The target is a KTSC domain-containing protein from Gammaproteobacteria.

Target sequence: MTKYRNLNGNSSVAGYEITPYHIDIVFNDNSLYRYDYGVTGQSHVETMKSLALRGWGLCSYIQRFVKKKYAAKSKYLSI

Starting antibody Fv, with heavy (HC) and light (LC) chains each numbered sequentially: VH: EVQLVESGGGLVQPGGSLRLSCAASGFTLDDYFMHWVRQAPGKGLEWVAEFLLLVEHAYYADSVKGRFTISADTSKNTAYLQMNSLRAEDTAVYYCAREHHDPGTGQLHYSVDYWGQGTLVTVSS VL: DIQMTQSPSSLSASVGDRVTITCRASQSILHYLAWYQQKPGKAPKLLIYSTSILYSGVPSRFSGSRSGTDFTLTISSLQPEDFATYYCQQLLGSPFTFGQGTKVEIK

The predicted pose of the binder on its target:
Amino acid sequence: MTKYRNLNGNSSVAGYEITPYHIDIVFNDNSLYRYDYGVTGQSHVETMKSLALRGWGLCSYIQRFVKKKYAAKSKYLSI
Amino acid sequence: EVQLVESGGGLVQPGGSLRLSCAASGFTLDDYFMHWVRQAPGKGLEWVAEFLLLVEHAYYADSVKGRFTISADTSKNTAYLQMNSLRAEDTAVYYCAREHHDPGTGQLHYSVDYWGQGTLVTVSS
Amino acid sequence: DIQMTQSPSSLSASVGDRVTITCRASQSILHYLAWYQQKPGKAPKLLIYSTSILYSGVPSRFSGSRSGTDFTLTISSLQPEDFATYYCQQLLGSPFTFGQGTKVEIK
């Protein structure tokens, strides 16, 4: 899991993991969401990958455009 | 068909302000990662800022943070760069530019393919 | 921040020569590198994105390659219209830094 840079300082996104066809997002409350090409859509997933790498705007994008379009939801347990 | 036109450059004294415009045609500004890039006379390219209107966020180079601010008028498909507390080292041609995007898939290609002609800002006593 | 160190700063070559320009990233940027051509008084033009993919309309004499953090732009047979300054840019993450440029002059 890669730490999200949070360059604007106010994001609830803690980390992410990028694969060819999905992105996983961990939030500060340890919730884990998977966004994939099938459920979320390729354009959204690719935009989210870019925002994750840039380190800004990712949480805003999620809340505005993909809030309920995740393929899976779980808890991220950092043991 | 895609065009970007910068305007608003000119001569200004140190400590002064200018507002640059980036008027877009052939596409909707909201949907694209956009950049401001500058080039001092006889020098190389310097990245200044990026923004995505869709999420109402921007990020700035350390050299301009707190002095430069991006805004937009979406009804005019135009972005603005408000430049305050200008310094001699801000003298440059300023370009606005659009990131490379596959319109079929929405995939970003992590490059800048459309540039405006640039507008010159001169900060001199 | 990721620094892009470009070399040489200038070179002179004859039409038909093979020209090689290099960029070194201060840390891994994967394949997220673009090359631009700029002629005096004009905006830059995209040549290559993602290290090695030619932009639409760019002649096949231009190519790009990578070895680790070292990136290379090659012009296989220099043409008179290739007289320009060339820039690399990393696009892994903000700030999206440029190399300082390479001026190519034709003898």
């Amino acid at each position: 899991m890669t730490k999200y840079r949070n360059l604007n300082g106010n994001s609830s996104v803690a980390g992410y993991e990028i694969t060819p066809y999905h992105i996983d997002i961990v939030f500060n409350d340890n919730s884990l969401y998977r966004y994939d090409y099938g459920v979320t859509g390729q354009s959204h997933v690719e935009t989210m990958k870019s925002l994750a790498l840039r380190g800004w705007g990712l949480c805003s994008y999620i809340q505005r455009f993909v809030k309920k379009k995740y393929a899976a939801k779980s808890k991220y347990l950092s043991i | 068909e895609v065009q970007l036109v910068e305007s608003g450059g000119g001569l200004v004294q140190p400590g002064g302000s200018l507002r640059l415009s980036c008027a877009a045609s052939g596409f909707t500004l909201d949907d694209y990662f956009m950049h401001w890039v500058r080039q001092a006379p006889g020098k190389g390219l310097e990245w200044v800022a990026e923004f995505l209107l869709l999420v109402e966020h921007a990020y700035y180079a350390d050299s301009v943070k707190g002095r430069f601010t991006i805004s937009a008028d979406t009804s005019k498909n135009t972005a603005y760069l408000q430049m305050n507390s200008l310094r001699a080292e801000d003298t440059a041609v300023y370009y606005c530019a659009r990131e490379h995007h596959d319109p079929g898939t929405g995939q970003l290609h992590y490059s800048v393919d459309y540039w405006g002609q640039g507008t010159l800002v001169t900060v001199s006593s | 921040d990721i620094q892009m160190t470009q070399s040489p700063s200038s070179l002179s070559a004859s039409v038909g020569d093979r020209v090689t320009i290099t960029c070194r990233a201060s840390q891994s940027i994967l394949h997220y590198l673009a090359w631009y051509q700029q002629k005096p008084g004009k905006a830059p033009k995209l040549l290559i994105y993602s290290t090695s993919i030619l932009y639409s309309g760019v002649p096949s004499r231009f190519s790009g390659s990578r070895s680790g953090t070292d990136f290379t732009l090659t012009i296989s047979s220099l043409q008179p219209e290739d007289f320009a300054t060339y820039y690399c840019q990393q696009l892994l993450g903000s700030p999206f830094t440029f190399g300082q440029g390479t001026k190519v002059e034709i003898k």

Nothing here rests on measurement; every structure and every effect is a prediction.

The first step pairs HC F33Y with LC F96Y. HC F33, in CDR-H1, lies against the target's S50, L51, R54 and W56, and LC F96, in CDR-L3, also meets R54. Our calculations indicate that the pair strongly disfavors complex formation, so the starting design remains the incumbent, the best so far. The variant has no reliable pose to inspect. Each edit adds only a hydroxyl, which can be costly if buried without a partner, but either could be responsible.

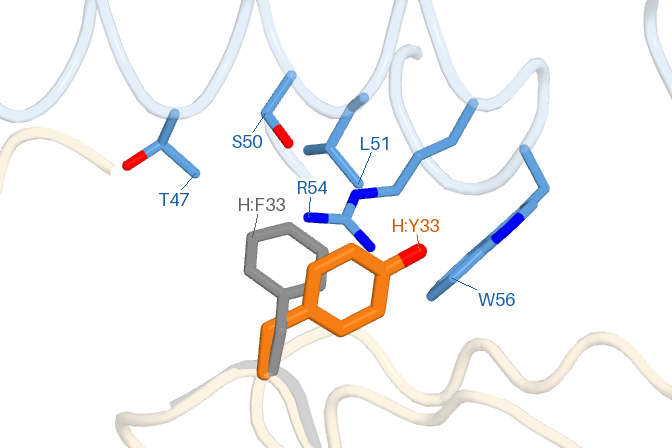
HC F33Y overlaid on the earlier design's pose, with the old side chain gray, the new one orange and target T47, S50, L51, R54 and W56 blue. The close-ups each come from a single predicted structure, whose polar contacts are dashed; the discussion ignores those that don't recur across predictions.

Next comes HC L54F, in CDR-H2. The leucine rests on target F65, while its backbone hydrogen-bonds to target R64. The prediction is much looser binding, and the edit is dropped. The model cannot place this variant with confidence either. Pairing two aromatics sounds attractive, but a broad, rigid ring may not fit here.

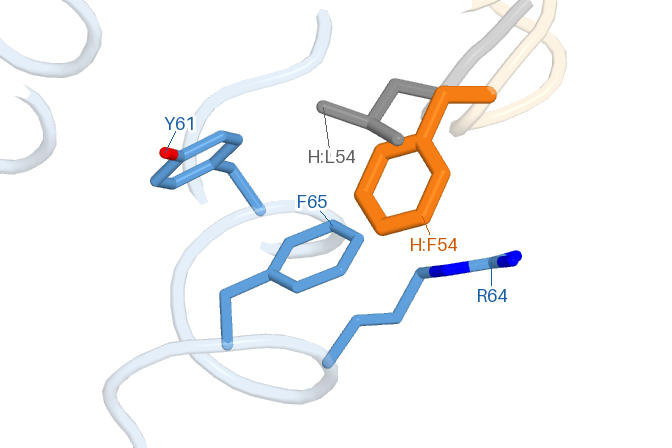
HC L54F overlaid on the earlier design's pose, near target Y61, R64 and F65.

HC F33L is tried with HC Y110R. F33 covers the target patch around R54, and Y110, in CDR-H3, leans on target S50. The computed verdict is a badly impaired binder, and neither edit stays. No dependable pose emerges. Losing both rings plausibly strips away packing surface, and the arginine brings positive charge toward a basic part of the target.

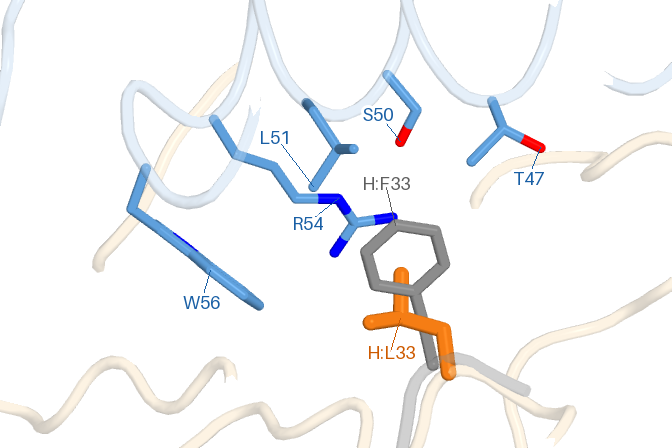
HC F33L overlaid on the earlier design's pose, among target T47, S50, L51, R54 and W56.

HC H57E replaces a CDR-H2 histidine that hydrogen-bonds to target N8 and S60 and sits against target W56 and G57. Predicted association is strongly favored over the starting design, and this variant becomes the incumbent. The glutamate keeps the bonds to N8 and S60 and the contact with W56, and now hydrogen-bonds to the backbone of G57. A carboxylate can accept hydrogen bonds from several directions, which probably suits this cluster of side-chain and backbone donors.

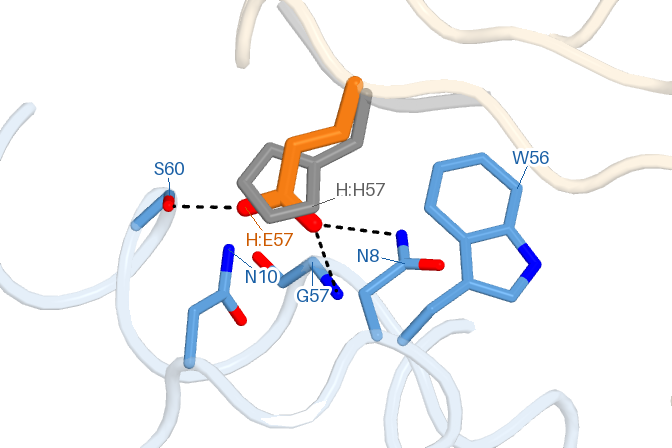
HC H57E with target N8, N10, W56, G57 and S60.

The following step combines HC E57V, at that newly bonded glutamate, with HC G106Y, at a CDR-H3 glycine that only grazes target S43 and E46. The mutant should bind far less avidly than the incumbent and is set aside. Valine contacts target W56 and G57 but makes none of the glutamate's hydrogen bonds. The tyrosine reaches target S43 and HC V55 picks up target F65, while HC Y110 leaves target S50. The missing bonds are a likely cause, though replacing a flexible glycine could also distort its loop.

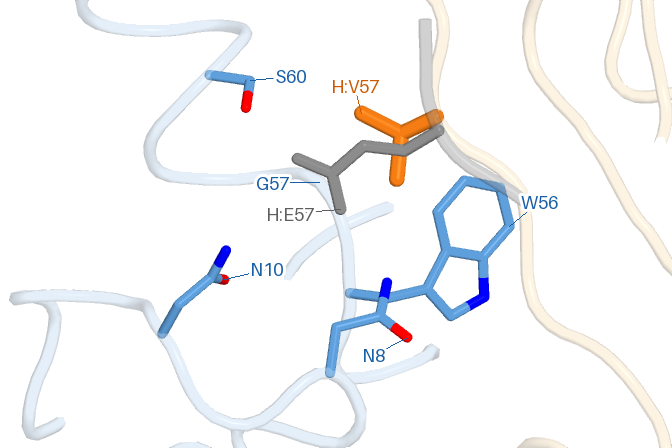
HC E57V with target N8, N10, W56, G57 and S60.

LC L92Y enlarges a CDR-L3 residue that brushes target L53 and R54. Our calculations find it roughly neutral toward complex formation, so leucine stays. The tyrosine settles against L53, and HC E57 gains a hydrogen bond to target N10. Added contacts need not bring an advantage, perhaps because this position lies at the rim of the site.

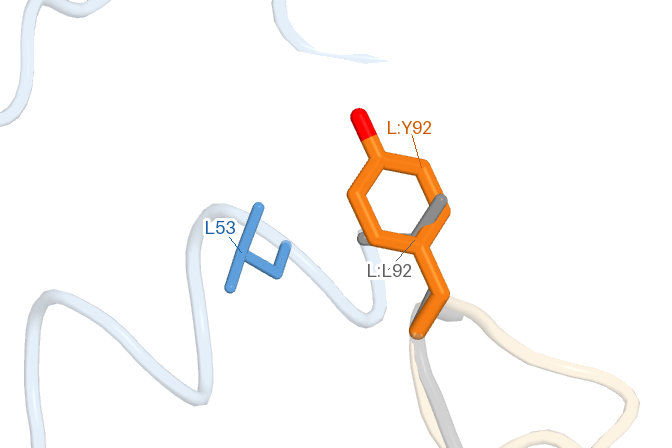
LC L92Y beside target L53.

HC F33I is paired with HC Y110L. In the incumbent, F33 spans target T47, S50, L51, R54 and W56, and Y110 lies over target S50 and L53. Modelled binding is much looser, and both aromatics are retained. Isoleucine holds on to R54 alone, while leucine scarcely reaches S50, L53 and R54. Hydrophobicity by itself seems insufficient, since these shorter side chains cannot cover the helix as the rings do.

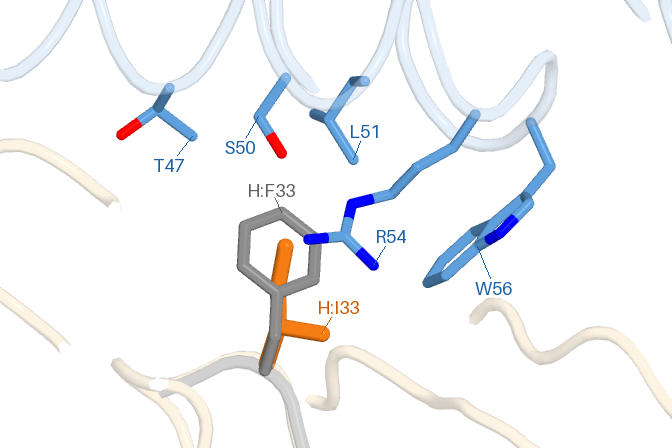
HC F33I with target T47, S50, L51, R54 and W56.

LC G93W and LC S94D alter neighbors in CDR-L3. G93 has only glancing contact with target R5, L53 and R54, whereas S94 hydrogen-bonds to target W56 and, through its backbone, to R5. The predicted verdict is a severely impaired binder, so the incumbent stands. The tryptophan lies against R5 and the aspartate keeps both bonds, although HC F33 loses target T47. These contacts do not explain so large a drop; loop strain or a partly buried charge might.

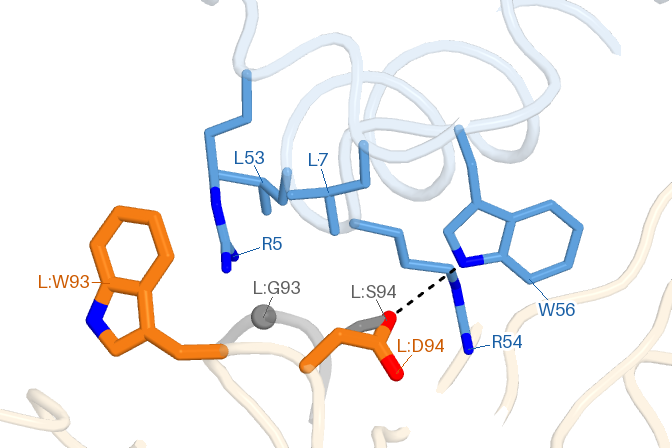
LC G93W and LC S94D with target R5, L7, L53, R54 and W56.

HC V55I comes with HC P103A. V55, in CDR-H2, sits on target S60 and Y61, and P103, in CDR-H3, has no lasting contact with the target. Computed association is favored over the incumbent, and both edits are carried forward. Isoleucine extends the packing to target G57 and R64 and adds a backbone hydrogen bond to R64, while the alanine stays clear of the target. One extra carbon plausibly fills spare room, but removing the proline may also help by changing the loop.

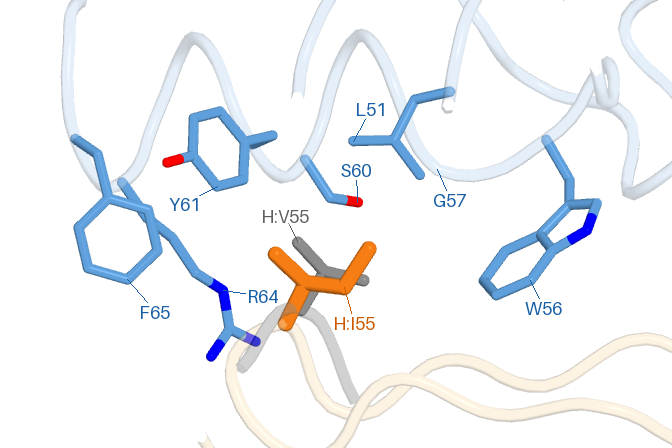
HC V55I with target L51, W56, G57, S60, Y61, R64 and F65.

The next pair is HC E56Y and HC G106R. E56, in CDR-H2, lies along target R64 and forms a salt bridge with it; G106 skims target S43 and E46. This mutant should bind less avidly than the incumbent and is not kept. Tyrosine preserves the packing on R64 but loses the charge pairing. The arginine contacts target S43 and T47, hydrogen-bonding to the latter, and HC T105 reaches target Q42, yet HC Y110 comes away from target S50 and L53. Y110 also lost contact in the G106Y variant, hinting that a large residue at 106 displaces it. That shift, the broken salt bridge or both could account for the result.

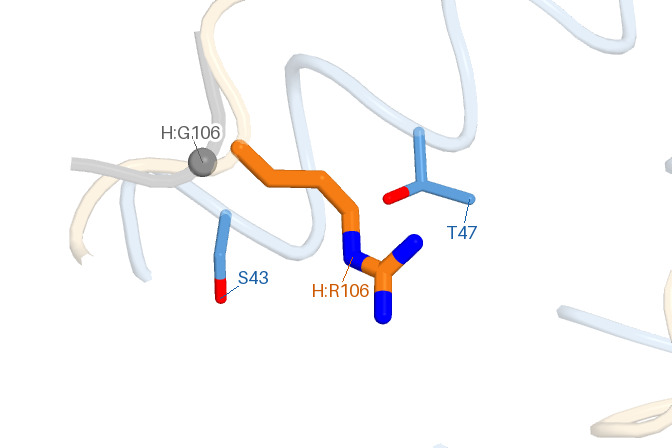
HC G106R with target S43 and T47.

HC L54K and HC H101K introduce two lysines. In the incumbent, L54 rests on target F65, and H101, in CDR-H3, makes no steady contact. Our calculations indicate that the pair favors complex formation, and this variant is the new incumbent. K54 still meets F65 and shows the backbone hydrogen bond to target R64 seen in the starting design. HC I55 now also reaches F65, while K101 stays off the target. Unlike phenylalanine, lysine may be able to lay a flexible chain across F65 with its charged tip in water. How the two edits share the gain is unresolved.

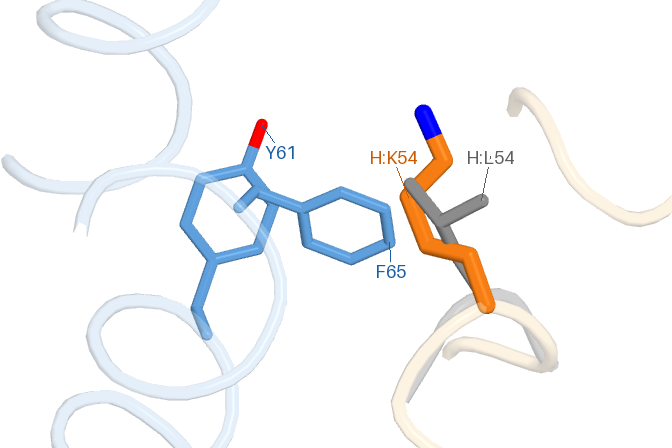
HC L54K with target Y61 and F65.

LC F96L trims the ring that sits against target R54. The variant is predicted to bind much like the incumbent, which keeps its phenylalanine. Leucine hardly touches R54, and LC S94 loses a hydrogen bond to that residue's backbone, while HC I55 gains target L51. The ring appears dispensable, possibly because HC E50 and HC E99 already hold R54 through salt bridges.

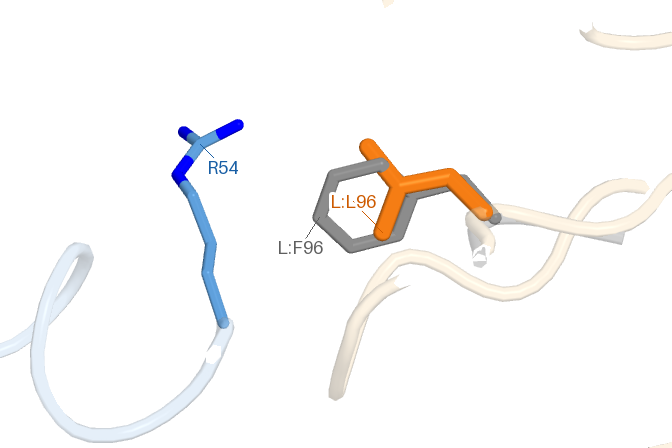
LC F96L beside target R54.

HC I55Y is combined with HC Y59M, both in CDR-H2. I55 nestles among target G57, S60, Y61, R64 and F65, with a backbone bond to R64, and Y59 covers target L7 and W56. The computed verdict is a heavily impaired binder, and both edits are discarded. Methionine keeps L7 and W56, but the tyrosine at 55 loses G57, S60 and the backbone bond. HC E56 no longer lies along R64, and HC E57 and the backbone of HC A58 both lose hydrogen bonds to target N8. This suggests that the larger ring levers the loop out of place, though the methionine may contribute.

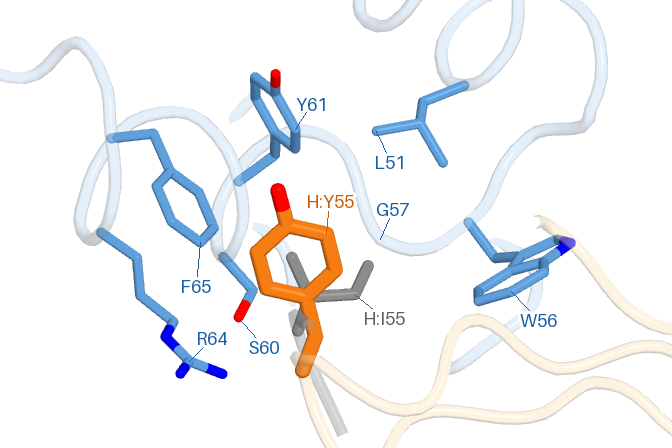
HC I55Y with target L51, W56, G57, S60, Y61, R64 and F65.

LC S94W replaces a serine that hydrogen-bonds to target R5, W56 and the backbone of R54, and also nestles against R54. Predicted association is strongly disfavored relative to the incumbent, so serine stays. Tryptophan keeps the backbone bond to R5 and reaches target L7, but gives up R54 and W56. HC Y59 gains target N8, while LC Y32 loses target L53. The position seems to need a small polar residue that lets the two backbones approach closely.

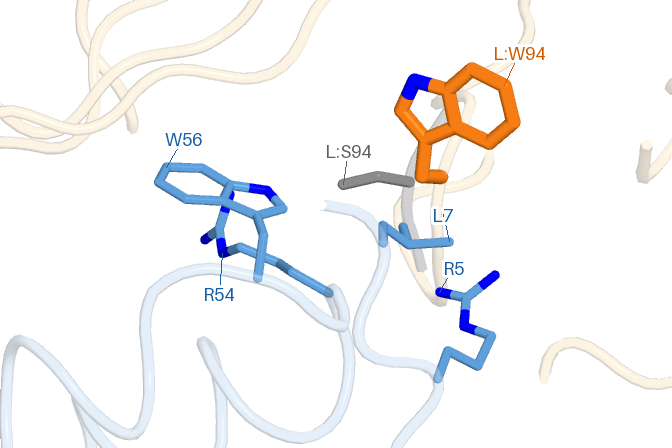
LC S94W with target R5, L7, R54 and W56.

HC F51S shrinks a CDR-H2 residue that makes only marginal contact with target W56. The mutant should bind about as the incumbent does, and it is not adopted. Serine is just as marginal at W56. The side chain probably faces mostly away from the target, so its identity matters little to the modelled interface.

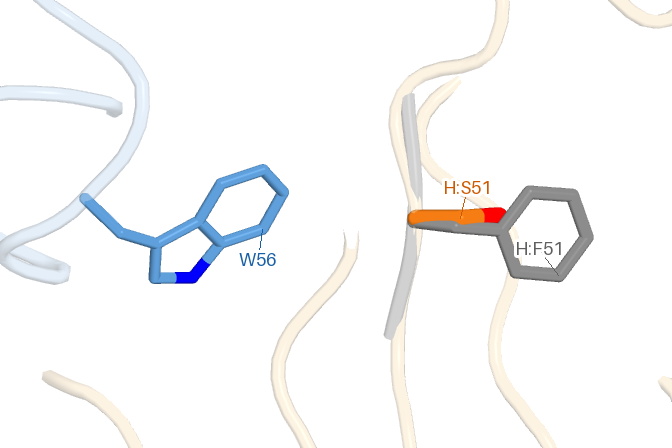
HC F51S near target W56.

HC T105R lengthens a CDR-H3 residue lying at the edge of target Q42 and S43. Our calculations indicate an essentially neutral effect on complex formation, and threonine remains. The arginine rests against Q42 without forming a salt bridge, and such a peripheral contact probably adds little.

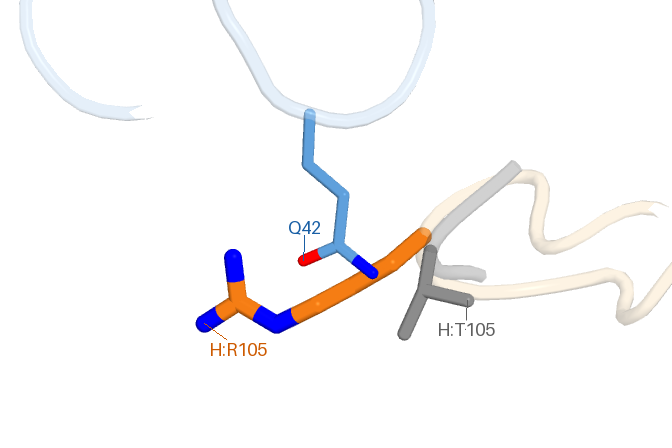
HC T105R beside target Q42.

HC F33I is now tried alone, replacing the ring that spans target T47, S50, L51, R54 and W56. The prediction is looser binding, and the incumbent holds. Isoleucine again contacts only R54, and LC S94 loses its backbone-to-backbone bond with that residue. This isolates a cost at position 33, most likely the loss of a broad, flat packing surface. The larger drop with HC Y110L suggests that Y110 matters too, although the two variants were built on different incumbents.

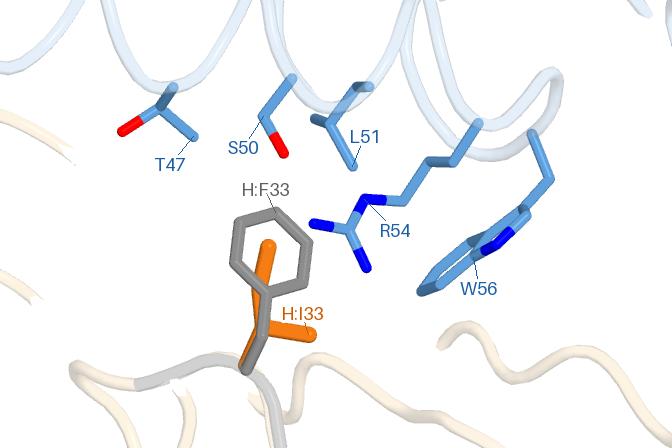
HC F33I as a single edit, with target T47, S50, L51, R54 and W56.

The best design overall carries HC L54K, V55I, H57E, H101K and P103A, with the LC unchanged. It is predicted to bind far better than the starting design, and its interface is modelled with confidence.

Final sequence: VH: EVQLVESGGGLVQPGGSLRLSCAASGFTLDDYFMHWVRQAPGKGLEWVAEFLLKIEEAYYADSVKGRFTISADTSKNTAYLQMNSLRAEDTAVYYCAREHKDAGTGQLHYSVDYWGQGTLVTVSS VL: DIQMTQSPSSLSASVGDRVTITCRASQSILHYLAWYQQKPGKAPKLLIYSTSILYSGVPSRFSGSRSGTDFTLTISSLQPEDFATYYCQQLLGSPFTFGQGTKVEIK

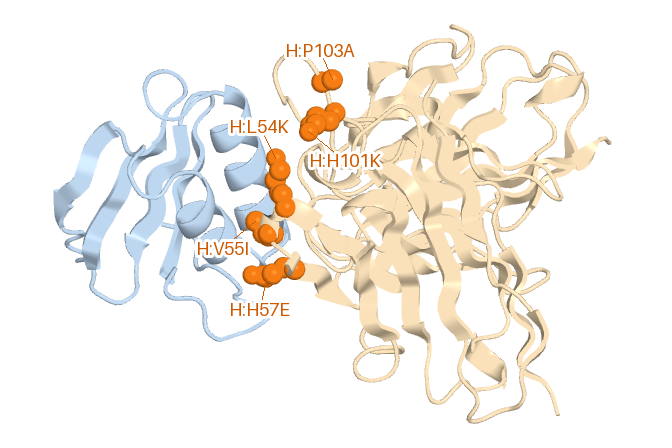
The whole final complex, with the target pale blue, the binder pale orange and side chains that differ from the start as orange spheres.

The predictions favor a binder that surrounds target R54 and W56. Phenylalanine at HC 33 supplies broad packing, acids at HC 50 and 99 pair with R54, and a small serine at LC 94 bonds to both residues. Tyrosines at HC 59, HC 110 and LC 32 cover nearby surface, and HC Q107 bonds to target E46, though none of these was tested alone.

In CDR-H2, the clearest preference is glutamate at HC 57, accepting hydrogen bonds from target N8 and S60. The favored design also has isoleucine at HC 55 against target Y61 and F65, a flexible lysine at HC 54 over F65, and an acid at HC 56 paired with target R64. The evidence for these three comes from paired edits.

The predictions argue against shrinking HC F33, putting phenylalanine at HC 54 or placing tryptophan at LC 94. Less certainly, they discourage replacing HC Y110, removing the acids at HC 56 and 57, and adding bulk at HC 55, HC 106 or LC 93. HC 51, HC 105, LC 92 and LC 96 each tolerate the substitution tried, with no predicted gain.